# Design review: a nanobody against L-rhamnose mutarotase

Target, L-rhamnose mutarotase: MRSVLALDLKDDAELIAQYEAHHRRIWPEIARHLRQHGVTAMEIYRLGTRMMMIMETDDAVFDAAAMAAATADDPKVREWEELMWRFQAPTPWTPTGQKWIPMTRIFDLAGQAGEEDQED

Starting nanobody: EVQLVESGGGVVQPGGSLRLSCAASGFTFSEYNMYWYRQAAGIERELIASIKTKGYTNYVDSVKGRFTISRDNSENTMYLQMNSLRAEDTGLYYCAALDPEDVFGGPDYWGQGTLVTVSS

This is the structural model for those sequences.
């Protein structure tokens, strides 16, 4: 399954640079945590203070509630999440207490009629 | 309004069986991942079983082979069949629901719980 999520950064050039530096090489414990729970790909993009994450998960393995429970039980993962809040900010649409929130897909070319379905 | 209502708890002897139900309303049940948690006295709530929208199931080791999670989307109901019950299975059993798009964090909705007591 592919998921697309949004989160903002605080509007501070030094904090943004530090956030990016942390992501050039994340803590090994975080990479292990993601892979163990079936995250098969993850990319984060930034434009100004807005970020987008593209994440892919293995449907047979990934379980968001199980990953959240494991996060609560791992001090190193909690420490990383707290560190990230130094830099991150909610979007205008982020509900209170949430971080990364899903974006709505509004278009999918694969769901559109192909050339062979059209007549001149 | 979302509601999750557990039922089927009671007192059983070790080695006995019990079937829990979770009746759901206020959301599109077939689009949610569903979970059973349990809480023994003085301990944090623990995830014990999950069933995803695509039918994948997962169990913690302590219940694997003894408990079976299932769902009936036409009745908006999830079940937990508990066999070979042990004293350590005593606790308050909660159902929970999570939108698959919420790939971070724990369940969105929780029931009130149903008590299971295993005693001779």
């Amino acid at each position: 399954m592919r998921s697309v999520l949004a989160l903002d950064l605080k509007d501070d050039a030094e904090l943004i640079a530090q956030y990016e530096a942390h992501h050039r090489r994340i803590w090994p414990e975080i990479a292990r945590h993601l892979r163990q729970h079936g995250v098969t790909a993850m990319e984060i993009y930034r434009l100004g203070t807005r970020m987008m994450m593209i994440m892919e998960t293995d449907d047979a393995v990934f379980d968001a509630a199980a990953m959240a429970a494991a996060t609560a039980d791992d001090p190193k993962v909690r420490e990383w999440e707290e560190l990230m809040w130094r830099f991150q900010a909610p979007t205008p649409w982020t509900p209170t207490g949430q971080k990364w929130i899903p974006m709505t897909r509004i278009f999918d070319l694969a769901g559109q009629a192909g050339e062979e379905d059209q007549e001149d | 309004e979302v509601q999750l209502v557990e039922s089927g708890g009671g007192v059983v002897q070790p080695g006995g069986s019990l079937r829990l139900s979770c009746a759901a309303s206020g959301f599109t049940f077939s689009e949610y991942n569903m979970y059973w948690y349990r809480q023994a006295a003085g301990i944090e709530r623990e995830l014990i079983a999950s069933i995803k929208t695509k039918g994948y199931t997962n169990y913690v080791d302590s219940v694997k082979g003894r408990f079976t999670i299932s769902r009936d989307n036409s009745e908006n109901t999830m079940y937990l069949q508990m066999n070979s019950l042990r004293a350590e299975d005593t606790g308050l059993y909660y159902c929970a629901a999570l939108d698959p798009e919420d790939v971070f964090g724990g369940p969105d909705y929780w029931g009130q719980g149903t008590l299971v007591t295993v005693s001779s």

The site combines an acidic target loop (Asp59 to Asp63), an alanine-rich helix and a hydrophobic patch including Leu5, Met53, Met55, Met67 and Trp100. The binder's CDR2 meets the loop, while Val103 and Phe104 of CDR3 cover the patch. Numbering is sequential along each chain, not by antibody convention.

All structures and outcomes here are computed predictions, not measurements. Each trial modifies the best design so far, called the reference.

## Trial 1: N58W, E101V

Binder Asn58 has no steady target contact, and Glu101 only grazes target Pro102. Versus the starting design, the variant is predicted to bind better and becomes the reference. The pose shifts, and Trp58 lies against target Ala66, Ala69 and Ala70, while Val101 has no steady partner. Covering these alanines may help, as may shedding negative charge.

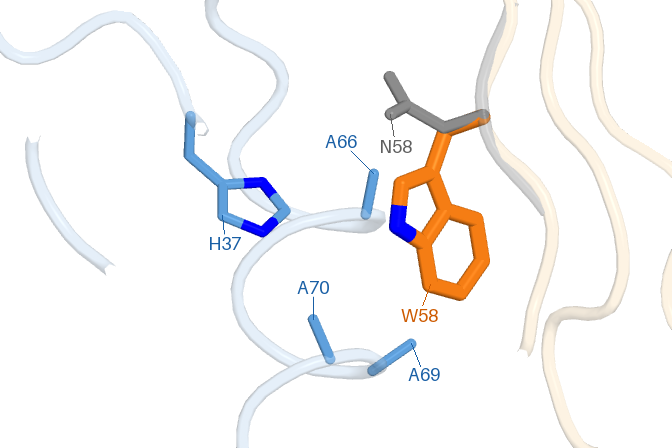
N58W near target Ala66, Ala69 and Ala70, with the old side chain gray, the new one orange and target residues blue. These views use one predicted model apiece and draw its polar contacts as dashes; the text goes by what most predictions agree on, which may be fewer bonds.

## Trial 2: K52T, P100A

Binder Lys52 hydrogen-bonds to the target backbone at Asp59 and Phe62; Pro100 makes no lasting contact. For this variant, we'd expect far weaker binding than the reference's. No reliable pose emerges, perhaps because threonine is too short to reach that backbone.

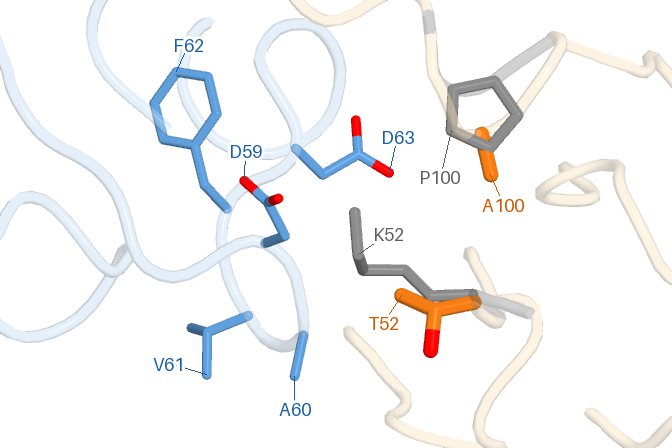
K52T and P100A with the target loop from Asp59 to Asp63.

## Trial 3: Y56F, W58V

Binder Tyr56 rests on target Val61, and Trp58 on the alanines. The bottom line is much poorer predicted binding, so neither replacement stays. The binder's placement becomes uncertain, and either the lost hydroxyl or the lost indole could be responsible.

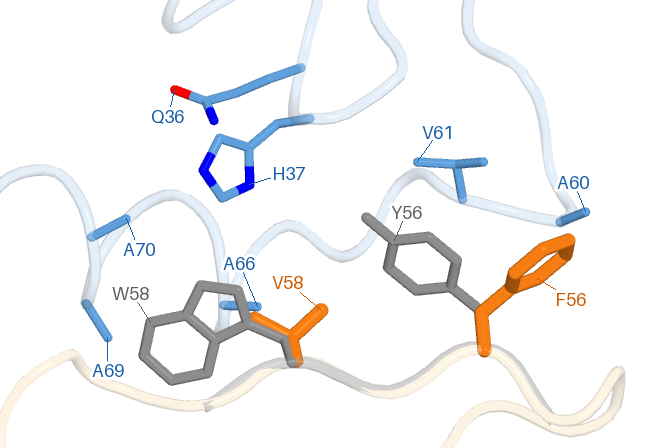
Y56F and W58V near target Val61, Ala66, Ala69 and Ala70.

## Trial 4: S50Q, Y56L, F104L

Binder Ser50 skims target Asp63 and Ala66, Tyr56 meets Val61, and Phe104 sits against a patch including Leu5, Met55 and Phe62. These replacements send modelled binding far below the reference's. No dependable arrangement appears; removing aromatic rings from both CDR2 and CDR3 plausibly costs packing.

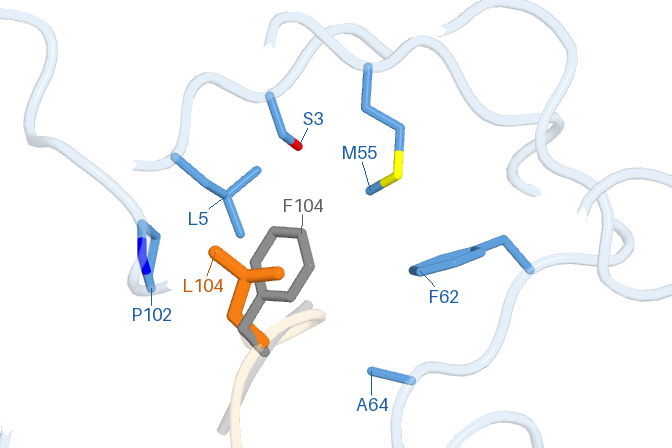
F104L near target Leu5, Met55, Phe62 and Pro102.

## Trial 5: K52N, W58R

Binder Lys52 holds the target loop's backbone, and Trp58 covers the alanines. Predicted affinity improves, and both replacements carry forward. In a shifted pose, Asn52 keeps the bond to target Asp59, while Arg58 bonds to the Val61 backbone and lies against Asp63. Binder Lys54 gains a salt bridge to Asp59. Arginine's positive charge probably suits this acidic loop.

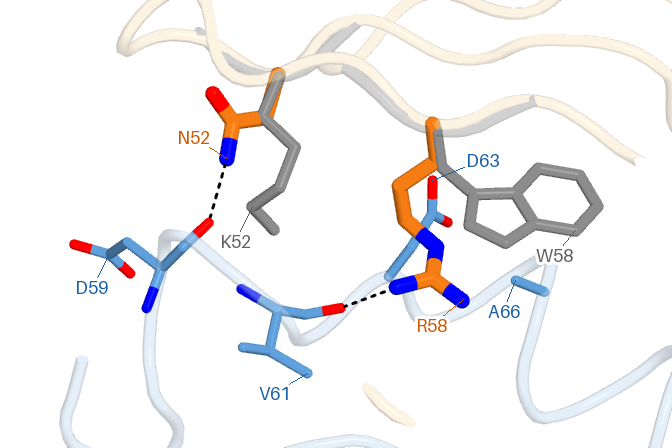
K52N and W58R near target Asp59, Val61 and Asp63.

## Trial 6: Y35M, L98M

Binder Tyr35 hydrogen-bonds to target Asp63 and touches Ala65; Leu98 brushes Ala64 and Ala65. Versus the reference, the pair is predicted to bind far worse. The binder cannot be placed reliably, possibly because flexible methionines define the surface facing the helix less well.

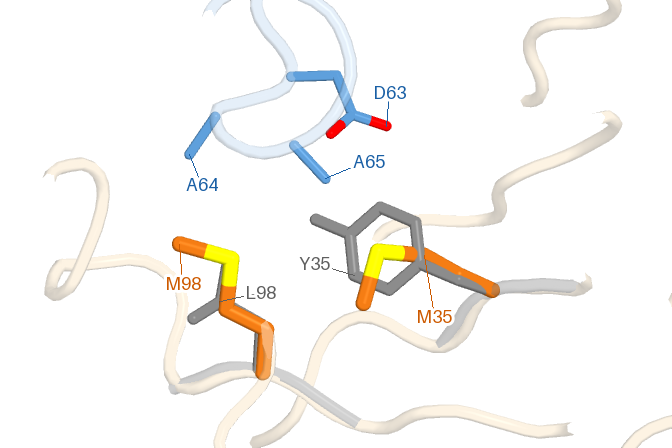
Y35M and L98M near target Asp63, Ala64 and Ala65.

## Trial 7: N52R, V101L

Binder Asn52 bonds to the backbone of target Asp59, and Val101 touches Pro102. We'd expect stronger binding from this variant, which becomes the reference. Arg52 bonds to the backbone at both Asp59 and Phe62 and leans on Asp63, while Leu101 keeps the Pro102 contact. Arginine's reach and charge are the likelier cause, though the replacements are not separated.

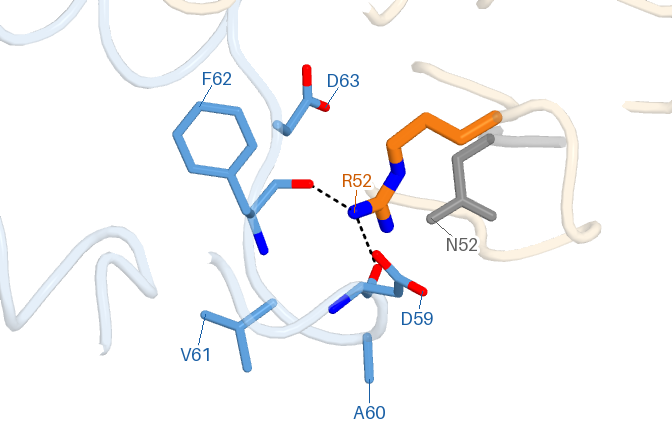
N52R near target Asp59, Phe62 and Asp63.

## Trial 8: Y35H, L101V, D102N

Binder Tyr35 engages target Asp63 and Ala65, Leu101 meets Pro102, and Asp102 just reaches Ala64. The net result is improved predicted binding, and all three are kept. His35 retains Ala65 but loses the Asp63 bond, Val101 stays on Pro102, and Asn102 remains peripheral. Binder Arg52 and Leu98 gain packing against target Phe62 and Ala65, respectively. A closer fit or reduced negative charge could explain the gain.

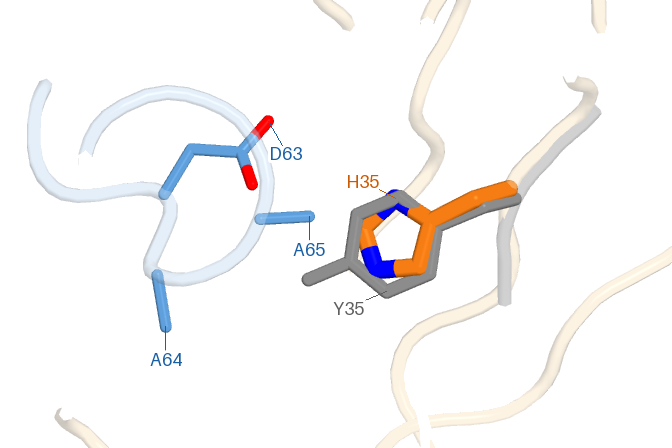
Y35H near target Asp63, Ala64 and Ala65.

## Trial 9: R58Y, V101H

Binder Arg58 lies against target Asp63 and Ala66, and Val101 against Pro102. With these on the binder, computed binding is down, and the reference stands. The pose moves: Tyr58 reaches target His37, Ala66 and Ala70, and His101 touches Met1 and bonds to Asp59. Binder Ser50 loses its bond to Asp63, and Arg52 its bond to Asp59, which may outweigh the new contacts.

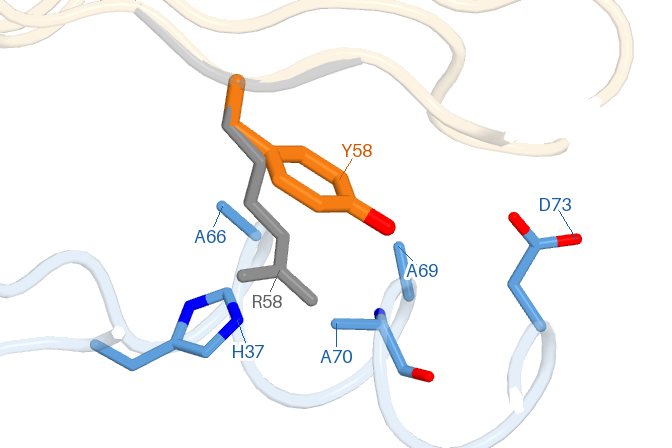
R58Y near target His37, Ala66 and Ala70.

## Trial 10: H35Q, K54S

Binder His35 touches target Ala65, and Lys54 forms a salt bridge with Asp59. Predicted affinity is severely compromised relative to the reference. No trustworthy pose results; serine cannot make that salt bridge, a likely part of the cost.

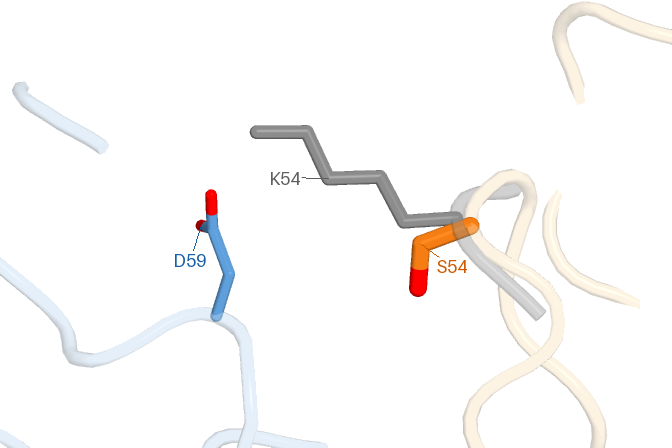
K54S beside target Asp59.

## Trial 11: S50Y, Y56M, P100M

Binder Ser50 hydrogen-bonds to target Asp63, Tyr56 covers Asp59 and Ala60, and Pro100 grazes Met1. Versus the reference, this variant is predicted to bind far worse. Its position is unresolved, but tyrosine may crowd the space that a small serine fits.

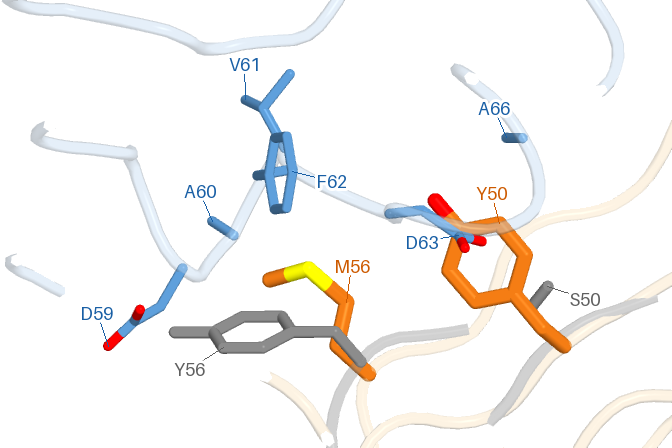
S50Y and Y56M near target Asp59, Ala60 and Asp63.

## Trial 12: K54G, F104Y, G105L

Binder Lys54 pairs with target Asp59, Phe104 covers the hydrophobic patch, and Gly105 skims Ala64 and Ala68. Here we'd expect far weaker binding than the reference's. No convincing complex forms. The missing charge, a hydroxyl among nonpolar residues and added bulk in CDR3 are all possible causes.

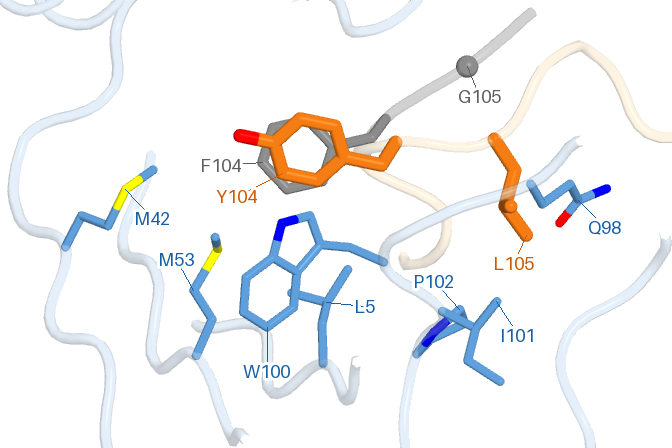
F104Y and G105L near target Leu5, Met53 and Trp100.

## Trial 13: K54R, L98G, G105V

Binder Lys54 pairs with target Asp59, Leu98 rests on Ala64 and Ala65, and Gly105 lightly meets the helix. The bottom line is much poorer modelled binding, leaving the reference unchanged. Arg54 preserves the salt bridge, but Gly98 loses the helix and Val105 meets target Gln98. As the pose shifts, binder Val103 leaves target Ser3, Leu5 and Met55, suggesting that disturbed CDR3 packing is to blame.

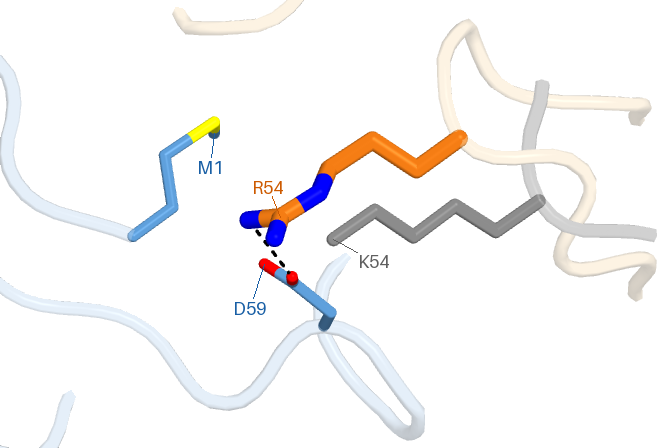
K54R near target Met1 and Asp59.

## Trial 14: R52F, P100E

Binder Arg52 bonds to the target loop's backbone, and Pro100 brushes Met1. These replacements put predicted binding far below the reference's. The pose is unreliable; phenylalanine's ring cannot donate those hydrogen bonds, and glutamate may be repelled by the acidic loop.

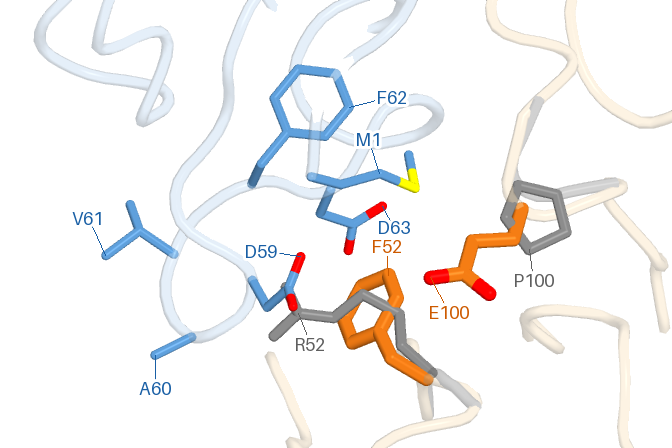
R52F and P100E near target Met1, Asp59 and Phe62.

## Trial 15: S50P, Y56W

Binder Ser50 bonds to target Asp63, and Tyr56 lies over Asp59 and Ala60. Expected affinity is badly compromised, so the reference stays. No clear placement emerges. Proline removes the hydroxyl and may distort the binder's strand, while tryptophan may be too large.

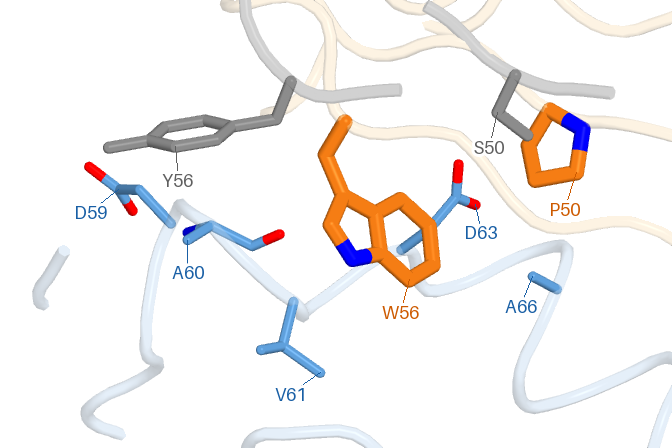
S50P and Y56W near target Asp59, Ala60 and Asp63.

## Trial 16: H35Y, R52K, V101E

These replacements restore starting residues where binder His35 touches target Ala65, Arg52 holds the loop and Val101 meets Pro102. Versus the reference, the variant is predicted to bind far worse. Yet Tyr35 regains its Asp63 bond, Lys52 keeps the backbone bonds and Glu101 still touches Pro102. Positions 52 and 58 lose packing against the loop, but contacts only partly explain so large a drop; the added negative charge may contribute.

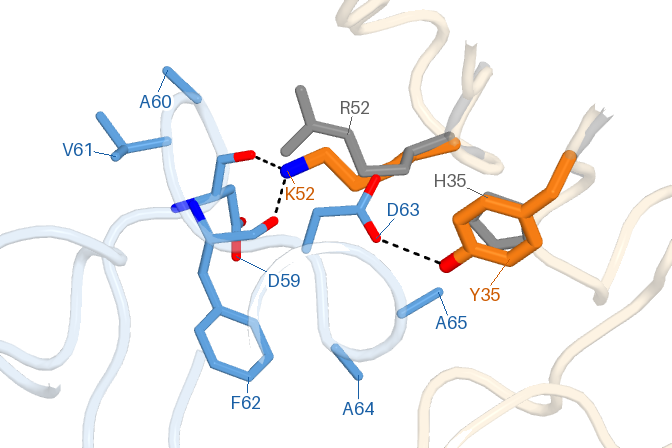
H35Y and R52K near target Asp59, Phe62, Asp63 and Ala65.

## The resulting design and what the target favors

The best design comes from trial 8 and is predicted to bind far better than the start, with a confidently modelled interface. It carries Y35H, K52R, N58R, E101V and D102N.

Final sequence: EVQLVESGGGVVQPGGSLRLSCAASGFTFSEYNMHWYRQAAGIERELIASIRTKGYTRYVDSVKGRFTISRDNSENTMYLQMNSLRAEDTGLYYCAALDPVNVFGGPDYWGQGTLVTVSS

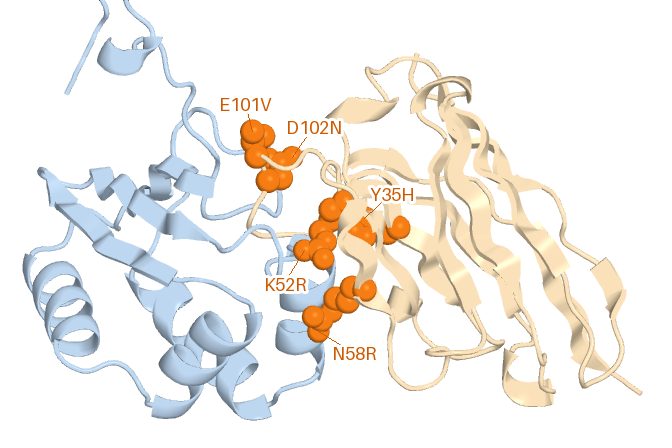
The final complex, with the target pale blue, the binder pale orange and side chains that differ from the start as orange spheres.

Every trial combines replacements, so preferences at single positions are inferences. Against the target's acidic loop, the predictions favor positive charges and hydrogen-bond donors on the binder: Arg52 for the backbone, Lys54 for Asp59, and Arg58 and a small Ser50 for Asp63. Binder Tyr56 lies alongside, and every variant replacing it fares far worse.

Against the target's helix and hydrophobic patch, they favor binder His35 with nonpolar Leu47, Leu98, Val103 and Phe104, plus valine or leucine at 101. They argue against acidic residues at binder positions 100 to 102, bulk at 50 or 105, and loss of the charge at 54. An extra hydrogen bond does not ensure better predicted binding, especially when existing contacts with the target loop are given up.